The target is an Imm27 family immunity protein from Rufibacter sediminis, possibly a single domain of it.

Target sequence: MRSLYKISLSGRMKLKKEEKELIGHWRVDGMLMKLDDVSQRIKELTESHLLKIATDESGWKVLYKDQEDGRFWELVYSESQMHGGGAPTLVHLSEAEAKESYMVVS

Starting nanobody (VHH) sequence: QVQLQESGGGLVQAGGSLRLSCAASGSIADAEFATWYRQAPGKQREWVATMLNSGNTRYASSVEGRFTLSRDNAKNTVYLQMNSLKPEDTAVYYCNLEYDSTLYWGQGTQVTVSS

The predicted pose of the binder on its target:
């Protein structure tokens, strides 16, 4: 158990037990708009740590599972109406919420 | 830094069609989103359509069924096919592209739909 933590990735590559929601934003950086650090962490988590389970009918909401603790997470783009692509938000879902939202839709 | 250039705008009669192009100076294969917006005089910018890296698309209700997104990764270009154009579609059309966590914008192309 303790040796696993000796070789684990940085804290940004794991979701803490107290975390429920990661909300990304676009920010102005000089003449550019860039995703903030939370957005970057969401991308890294969804690419390297979380297991993709399902997508909704539109393909725009994605259900992930954290295989270390079994928690479900939903990736959405909460500002998409304003910006189209939006910044990512990663939201914890209970098992019941995940089943309701994704196992009912085929 | 990626640079975007829109083209294909112009004057067209109502009911007509146009294809807009958004050419990128670099590869678009890894872009997370490609999005079209439009802005009519005196109005706020309006979202039109977005394509994910996966190829899944989403359209504003005002254009769904008439507009179609596509892309050609070999040409680093995103397309917006606009059919059944209405005077209400008159606007400057902008593409943007999310690449490497940065949002890039083009300078826009004018579309004018006459009645």

The site on the target combines strand residues (including Trp26, Met33, Lys34, Leu35 and Tyr77), helical residues such as Gln40 and Lys43, and two loop segments, Ser58 to Trp60 and Ser80 to Gly86. Numbering runs sequentially along each chain, without an antibody scheme, and all substitutions are in the binder. Every structure and outcome here is a computed prediction, untested by experiment.

## Variant 1: CDR1 and CDR3

What do Phe33→Val, Thr35→Ala and Thr102→Gln do to the starting design?

Result: Predicted affinity decreases sharply, so the start remains the working design. There, Phe33 rests against target Trp60, Tyr77 and Gly85, Thr35 grazes target His83 to Gly85, and Thr102 meets target Leu32 and Lys34. The variant cannot be placed reliably. Losing the aromatic ring may matter, but no substitution is isolated.

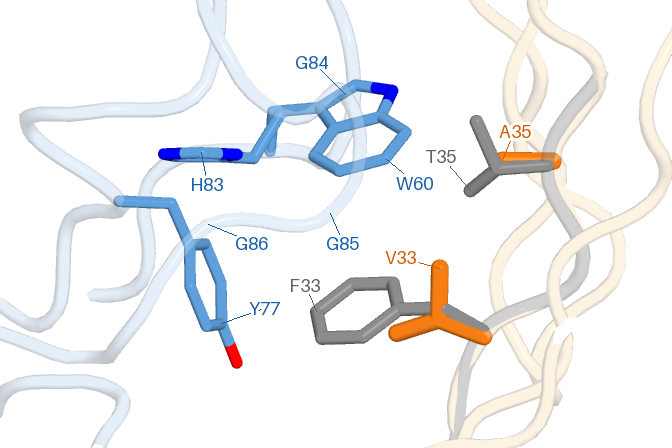
Phe33→Val and Thr35→Ala, overlaid on the earlier pose near target Trp60, Tyr77 and Gly85, with old side chains gray, new ones orange and target residues blue. In every panel, a dashed line is a polar contact in that particular model; only those that persist from model to model count as bonds in the text.

## Variant 2: CDR1 and CDR3

How do Thr35→Val, Glu98→Asp and Ser101→Gln fare together?

Result: They score far below the working design and are dropped. Beforehand, Glu98 lies against target Trp26, while Ser101 hydrogen-bonds to target Gln40 and the Leu35 backbone. No dependable pose emerges to show what is lost.

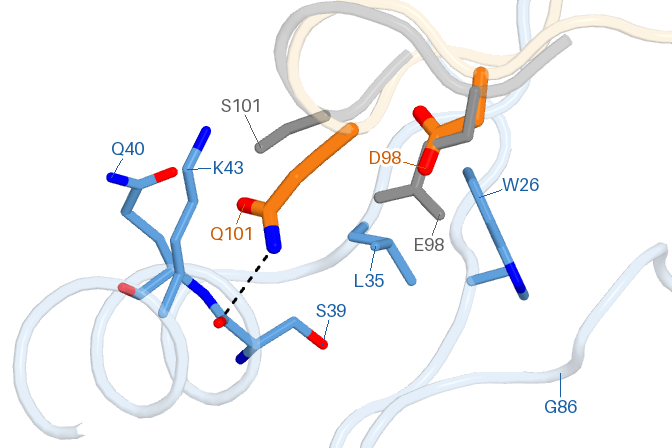
Ser101→Gln and Glu98→Asp near target Trp26, Leu35, Gln40 and Lys43.

## Variant 3: CDR2

What is the effect of Asn56→Thr?

Result: It is predicted to weaken binding, so Asn56 stays. Asparagine only brushes target Ser58, Gly59 and Trp60, and the variant's placement is uncertain, leaving the loss unexplained.

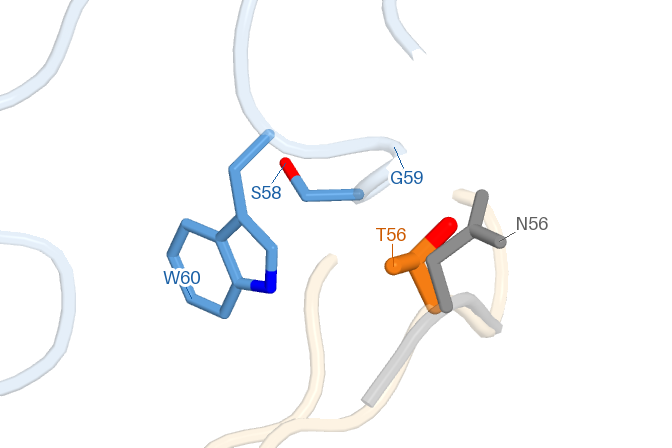
Asn56→Thr beside target Ser58, Gly59 and Trp60.

## Variant 4: CDR2 and CDR3

What follows from Leu52→Asn, Asn56→Phe and Thr102→Val?

Result: Predicted affinity increases, and this becomes the working design. Asn52 keeps leucine's contact with target Trp60 and adds a hydrogen bond to the Gly59 backbone. Phe56 lies against target Ser58 to Trp60, which asparagine hardly reached. Val102 retains target Lys34 but not Leu32. Elsewhere, binder Trp47 gains target Gln81, and binder Thr50 loses target Gly84. Better coverage of the Trp60 loop plausibly helps, though no single substitution can be credited.

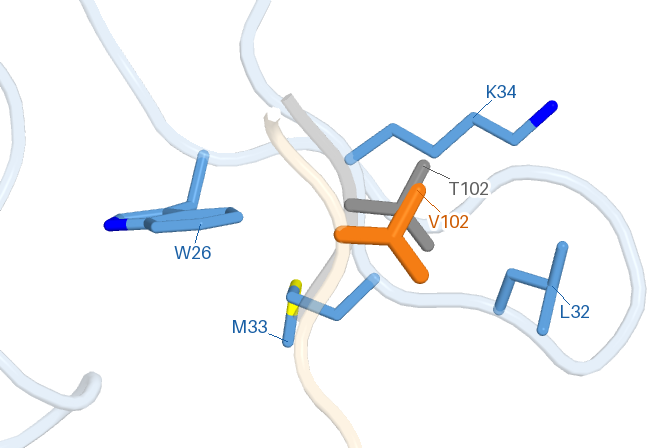
Thr102→Val near target Leu32, Met33 and Lys34.

## Variant 5: CDR2

How does Thr57→Val compare?

Result: Predicted affinity is about the same, and Thr57 stays. Both side chains merely skim target Trp60, suggesting that the hydroxyl matters little.

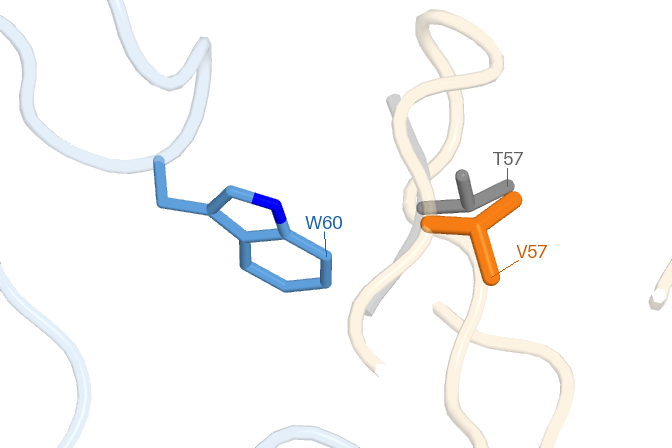
Thr57→Val beside target Trp60.

## Variant 6: CDR3

What happens with Leu103→Ala?

Result: The variant is predicted to bind worse and is set aside. Alanine keeps the backbone hydrogen bond with target Met33 and the contact with Trp26, but loses leucine's packing against Met33 and His83. Binder Thr50 regains target Gly84 and binder Asp100 forms a salt bridge with target Lys43, apparently without compensating.

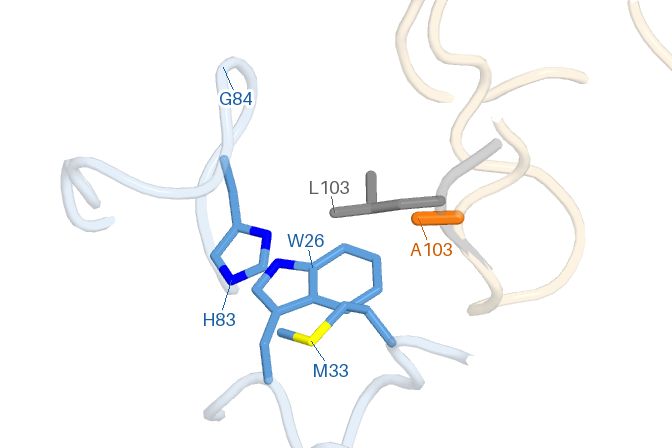
Leu103→Ala near target Trp26, Met33 and His83.

## Variant 7: CDR2 and CDR3

Where do Arg58→Leu, Ser101→Tyr and Leu103→Tyr lead?

Result: The predicted effect is strongly negative, and none is kept. The original residues meet target Trp60, Leu35 and the Trp26 patch, respectively. Two tyrosines might crowd the interface, but there is no trustworthy pose to confirm this.

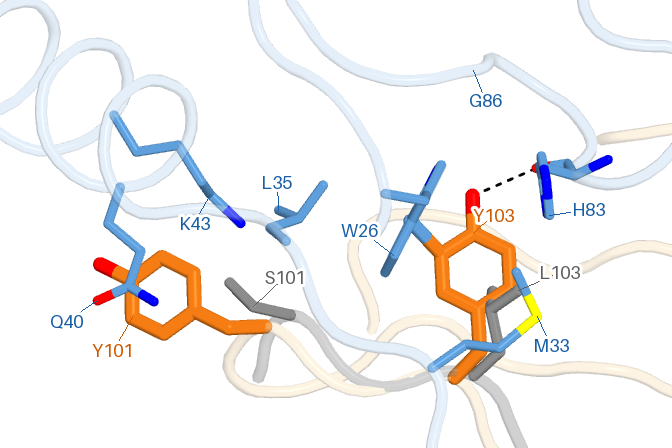
Ser101→Tyr and Leu103→Tyr near target Trp26, Met33, Leu35 and Gln40.

## Variant 8: CDR3

What does Ser101→Lys do?

Result: Predicted affinity decreases, so serine stays. Lysine preserves the backbone bond and packing with target Leu35, reaches Gln40 and Lys43, and hydrogen-bonds to Gln40. Placing a positive charge beside target Lys43 may cost more than these contacts return.

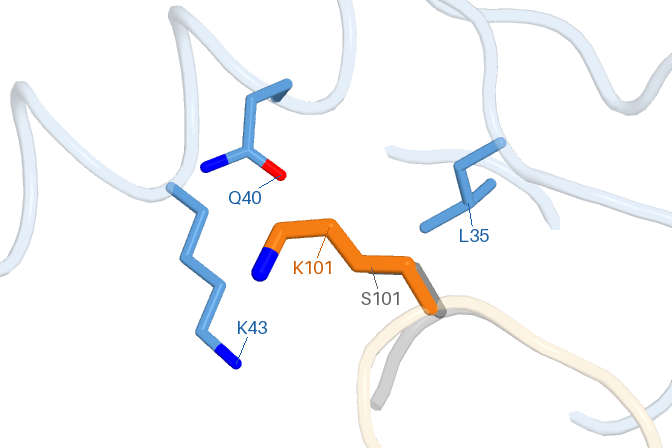
Ser101→Lys near target Leu35, Gln40 and Lys43.

## Variant 9: CDR2

How does Asn52→Glu fare?

Result: It is predicted to weaken binding greatly and is discarded. Asn52 bonds to the backbone of target Gly59, whereas the variant has no reliable pose. Glutamate's charged side chain cannot donate a hydrogen bond and is costly to bury, either of which could be responsible.

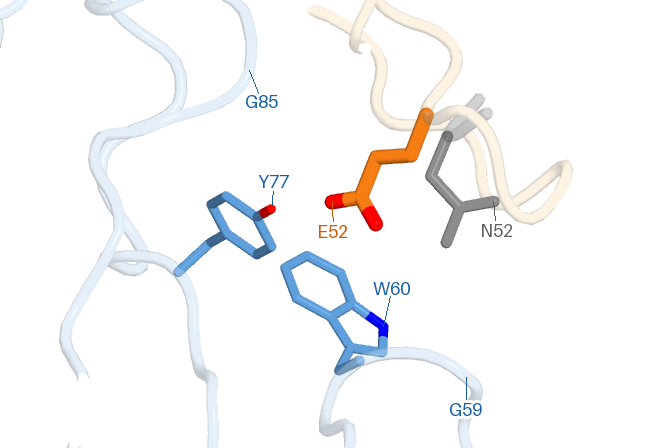
Asn52→Glu near target Gly59, Trp60 and Tyr77.

## Variant 10: all three CDRs

What comes of Phe33→Tyr, Asn52→Gly and Glu98→Ile?

Result: The variant scores far below the working design, which stands. The replaced residues touch target Trp60, Tyr77 and Trp26, and the new arrangement is uncertain. Glycine cannot make a side-chain bond to target Gly59, but any of the three could contribute.

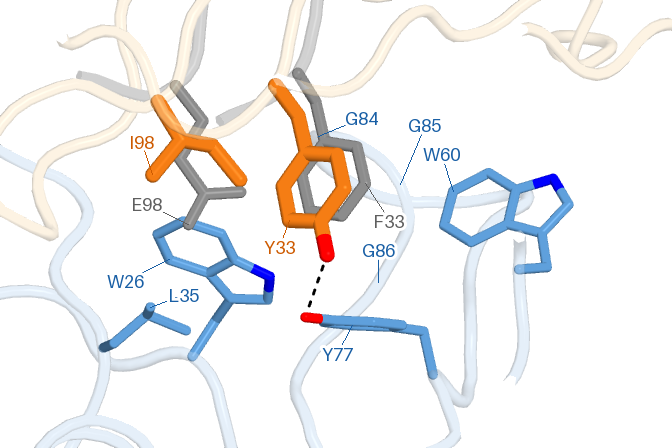
Phe33→Tyr and Glu98→Ile near target Trp26, Trp60 and Tyr77.

## Variant 11: CDR2

What happens with Asn52→Gln?

Result: The predicted effect is roughly neutral, and Asn52 stays. Glutamine keeps the bond to target Gly59 and the contact with Trp60, although binder Phe56 loses its own packing on that tryptophan. Either neutral amide seems to fit.

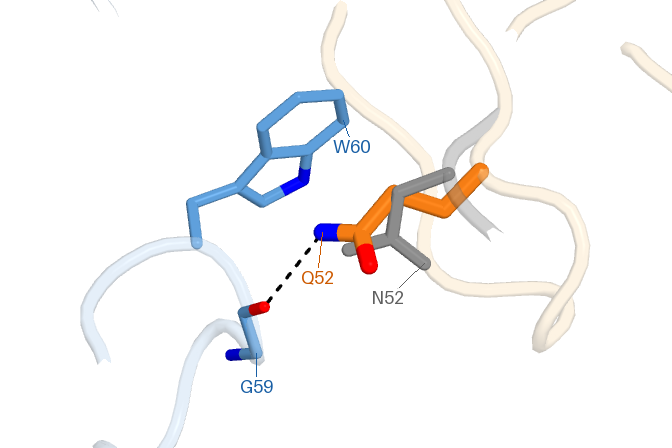
Asn52→Gln beside target Gly59 and Trp60.

## Variant 12: CDR3

What is the effect of Glu98→Val?

Result: It is predicted to strengthen binding and joins the working design. Both residues lie against target Trp26, so the contacts alone do not explain the gain. A compact nonpolar side chain probably suits the ring better than a carboxylate, which must shed water.

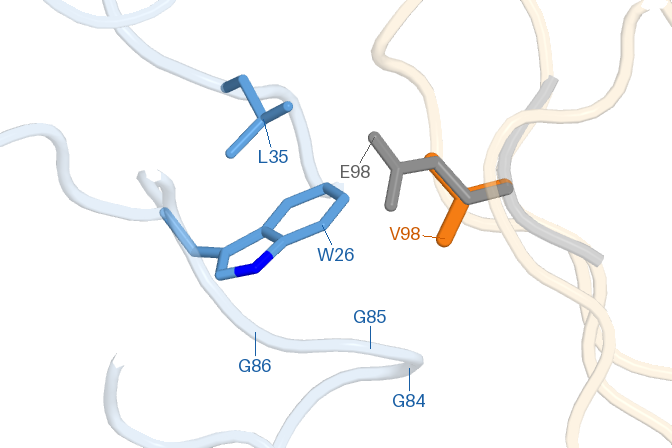
Glu98→Val near target Trp26, Leu35 and Gly84 to Gly86.

## Variant 13: CDR2

How does Thr57→Val fare with Val98 in place?

Result: It scores about level with the working design and is not adopted. Contact with target Trp60 remains marginal with either residue.

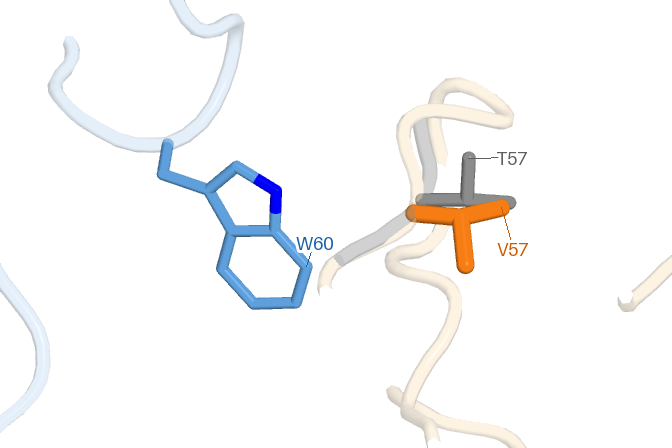
Thr57→Val next to target Trp60.

## Variant 14: CDR3

What does Leu103→Phe do?

Result: The predicted effect is negative, so leucine stays. Phenylalanine keeps the packing on target Trp26, Met33 and His83, along with the backbone bond. Binder Thr35 gains target Gly84, while binder Val102 loses a contact it currently makes with target Leu32. The rigid ring may fit less well, though the contacts give no clear cause.

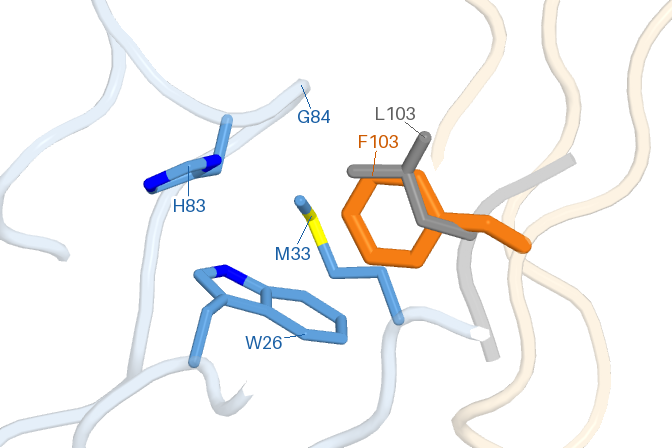
Leu103→Phe near target Trp26, Met33 and His83.

## Variant 15: CDR3

How does Ser101→Leu compare?

Result: The variant is predicted to bind better and becomes the working design. Leucine keeps the backbone bond and packing with target Leu35, and trades serine's hydrogen bond to Gln40 for packing against Gln40 and Lys43. Binder Leu103 loses target His83. Leucine reaches the same residues that lysine did, suggesting that this space rewards filling without a positive charge.

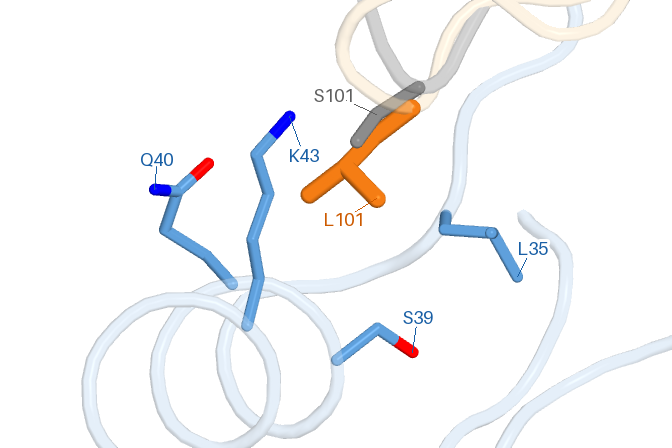
Ser101→Leu near target Leu35, Gln40 and Lys43.

## Variant 16: CDR2

What follows from Asn52→Tyr?

Result: Predicted affinity decreases steeply, and Asn52 stays. Tyrosine leaves target Gly59 and Trp60 to lie against Tyr77 and bond to the Gly85 backbone. Binder Phe33 and Thr50 lose target Trp60, and binder Tyr37 loses its bond to target Gln81, although Phe33 and Tyr37 gain packing on target Gly84. The large ring appears to disrupt the cluster around Trp60.

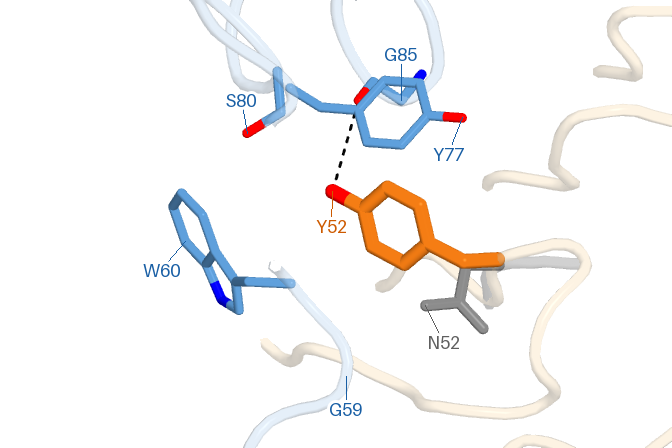
Asn52→Tyr near target Gly59, Trp60, Tyr77 and Gly85.

## The final design

The best design is variant 15, which carries Leu52→Asn, Asn56→Phe, Glu98→Val, Ser101→Leu and Thr102→Val. It is predicted to bind far better than the start, and its interface is modelled with confidence.

Final sequence: QVQLQESGGGLVQAGGSLRLSCAASGSIADAEFATWYRQAPGKQREWVATMNNSGFTRYASSVEGRFTLSRDNAKNTVYLQMNSLKPEDTAVYYCNLVYDLVLYWGQGTQVTVSS

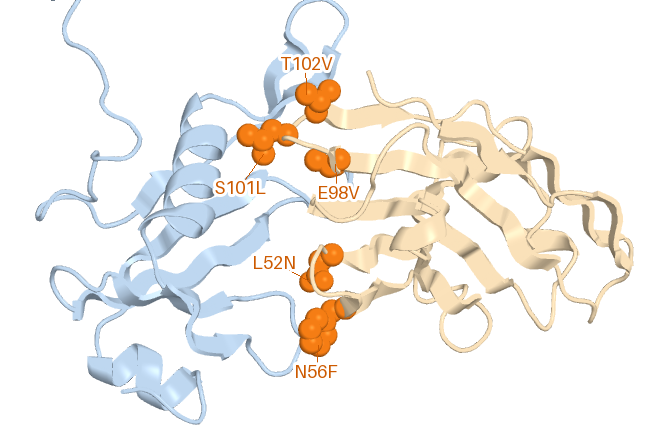
The final complex, with the target pale blue, the binder pale orange and side chains that differ from the start as orange spheres.

## What this target wants

The predictions favor a binder that covers two patches. In the first, binder Phe33, Thr50, Asn52, Phe56 and Arg58 surround target Trp60. Position 52 does best with a neutral amide that reaches the target's Gly59 backbone. Phenylalanine at 33 and 56 appears suitable, though neither is tested in isolation, and position 57 accepts threonine or valine. Framework Tyr37 and Trp47 hold the target loop around Gln81.

In the second, CDR3 pairs its backbone with target Met33 and Leu35. The predictions favor aliphatic side chains here: valine at 98 and leucine at 101 and 103. Binder Glu32 and Asp100 add salt bridges to target Lys43, though their contribution is untested.

The predictions argue against glutamate or tyrosine at binder position 52, threonine at 56, lysine at 101, and alanine or phenylalanine at 103. Size and charge appear to matter more than simply adding contacts.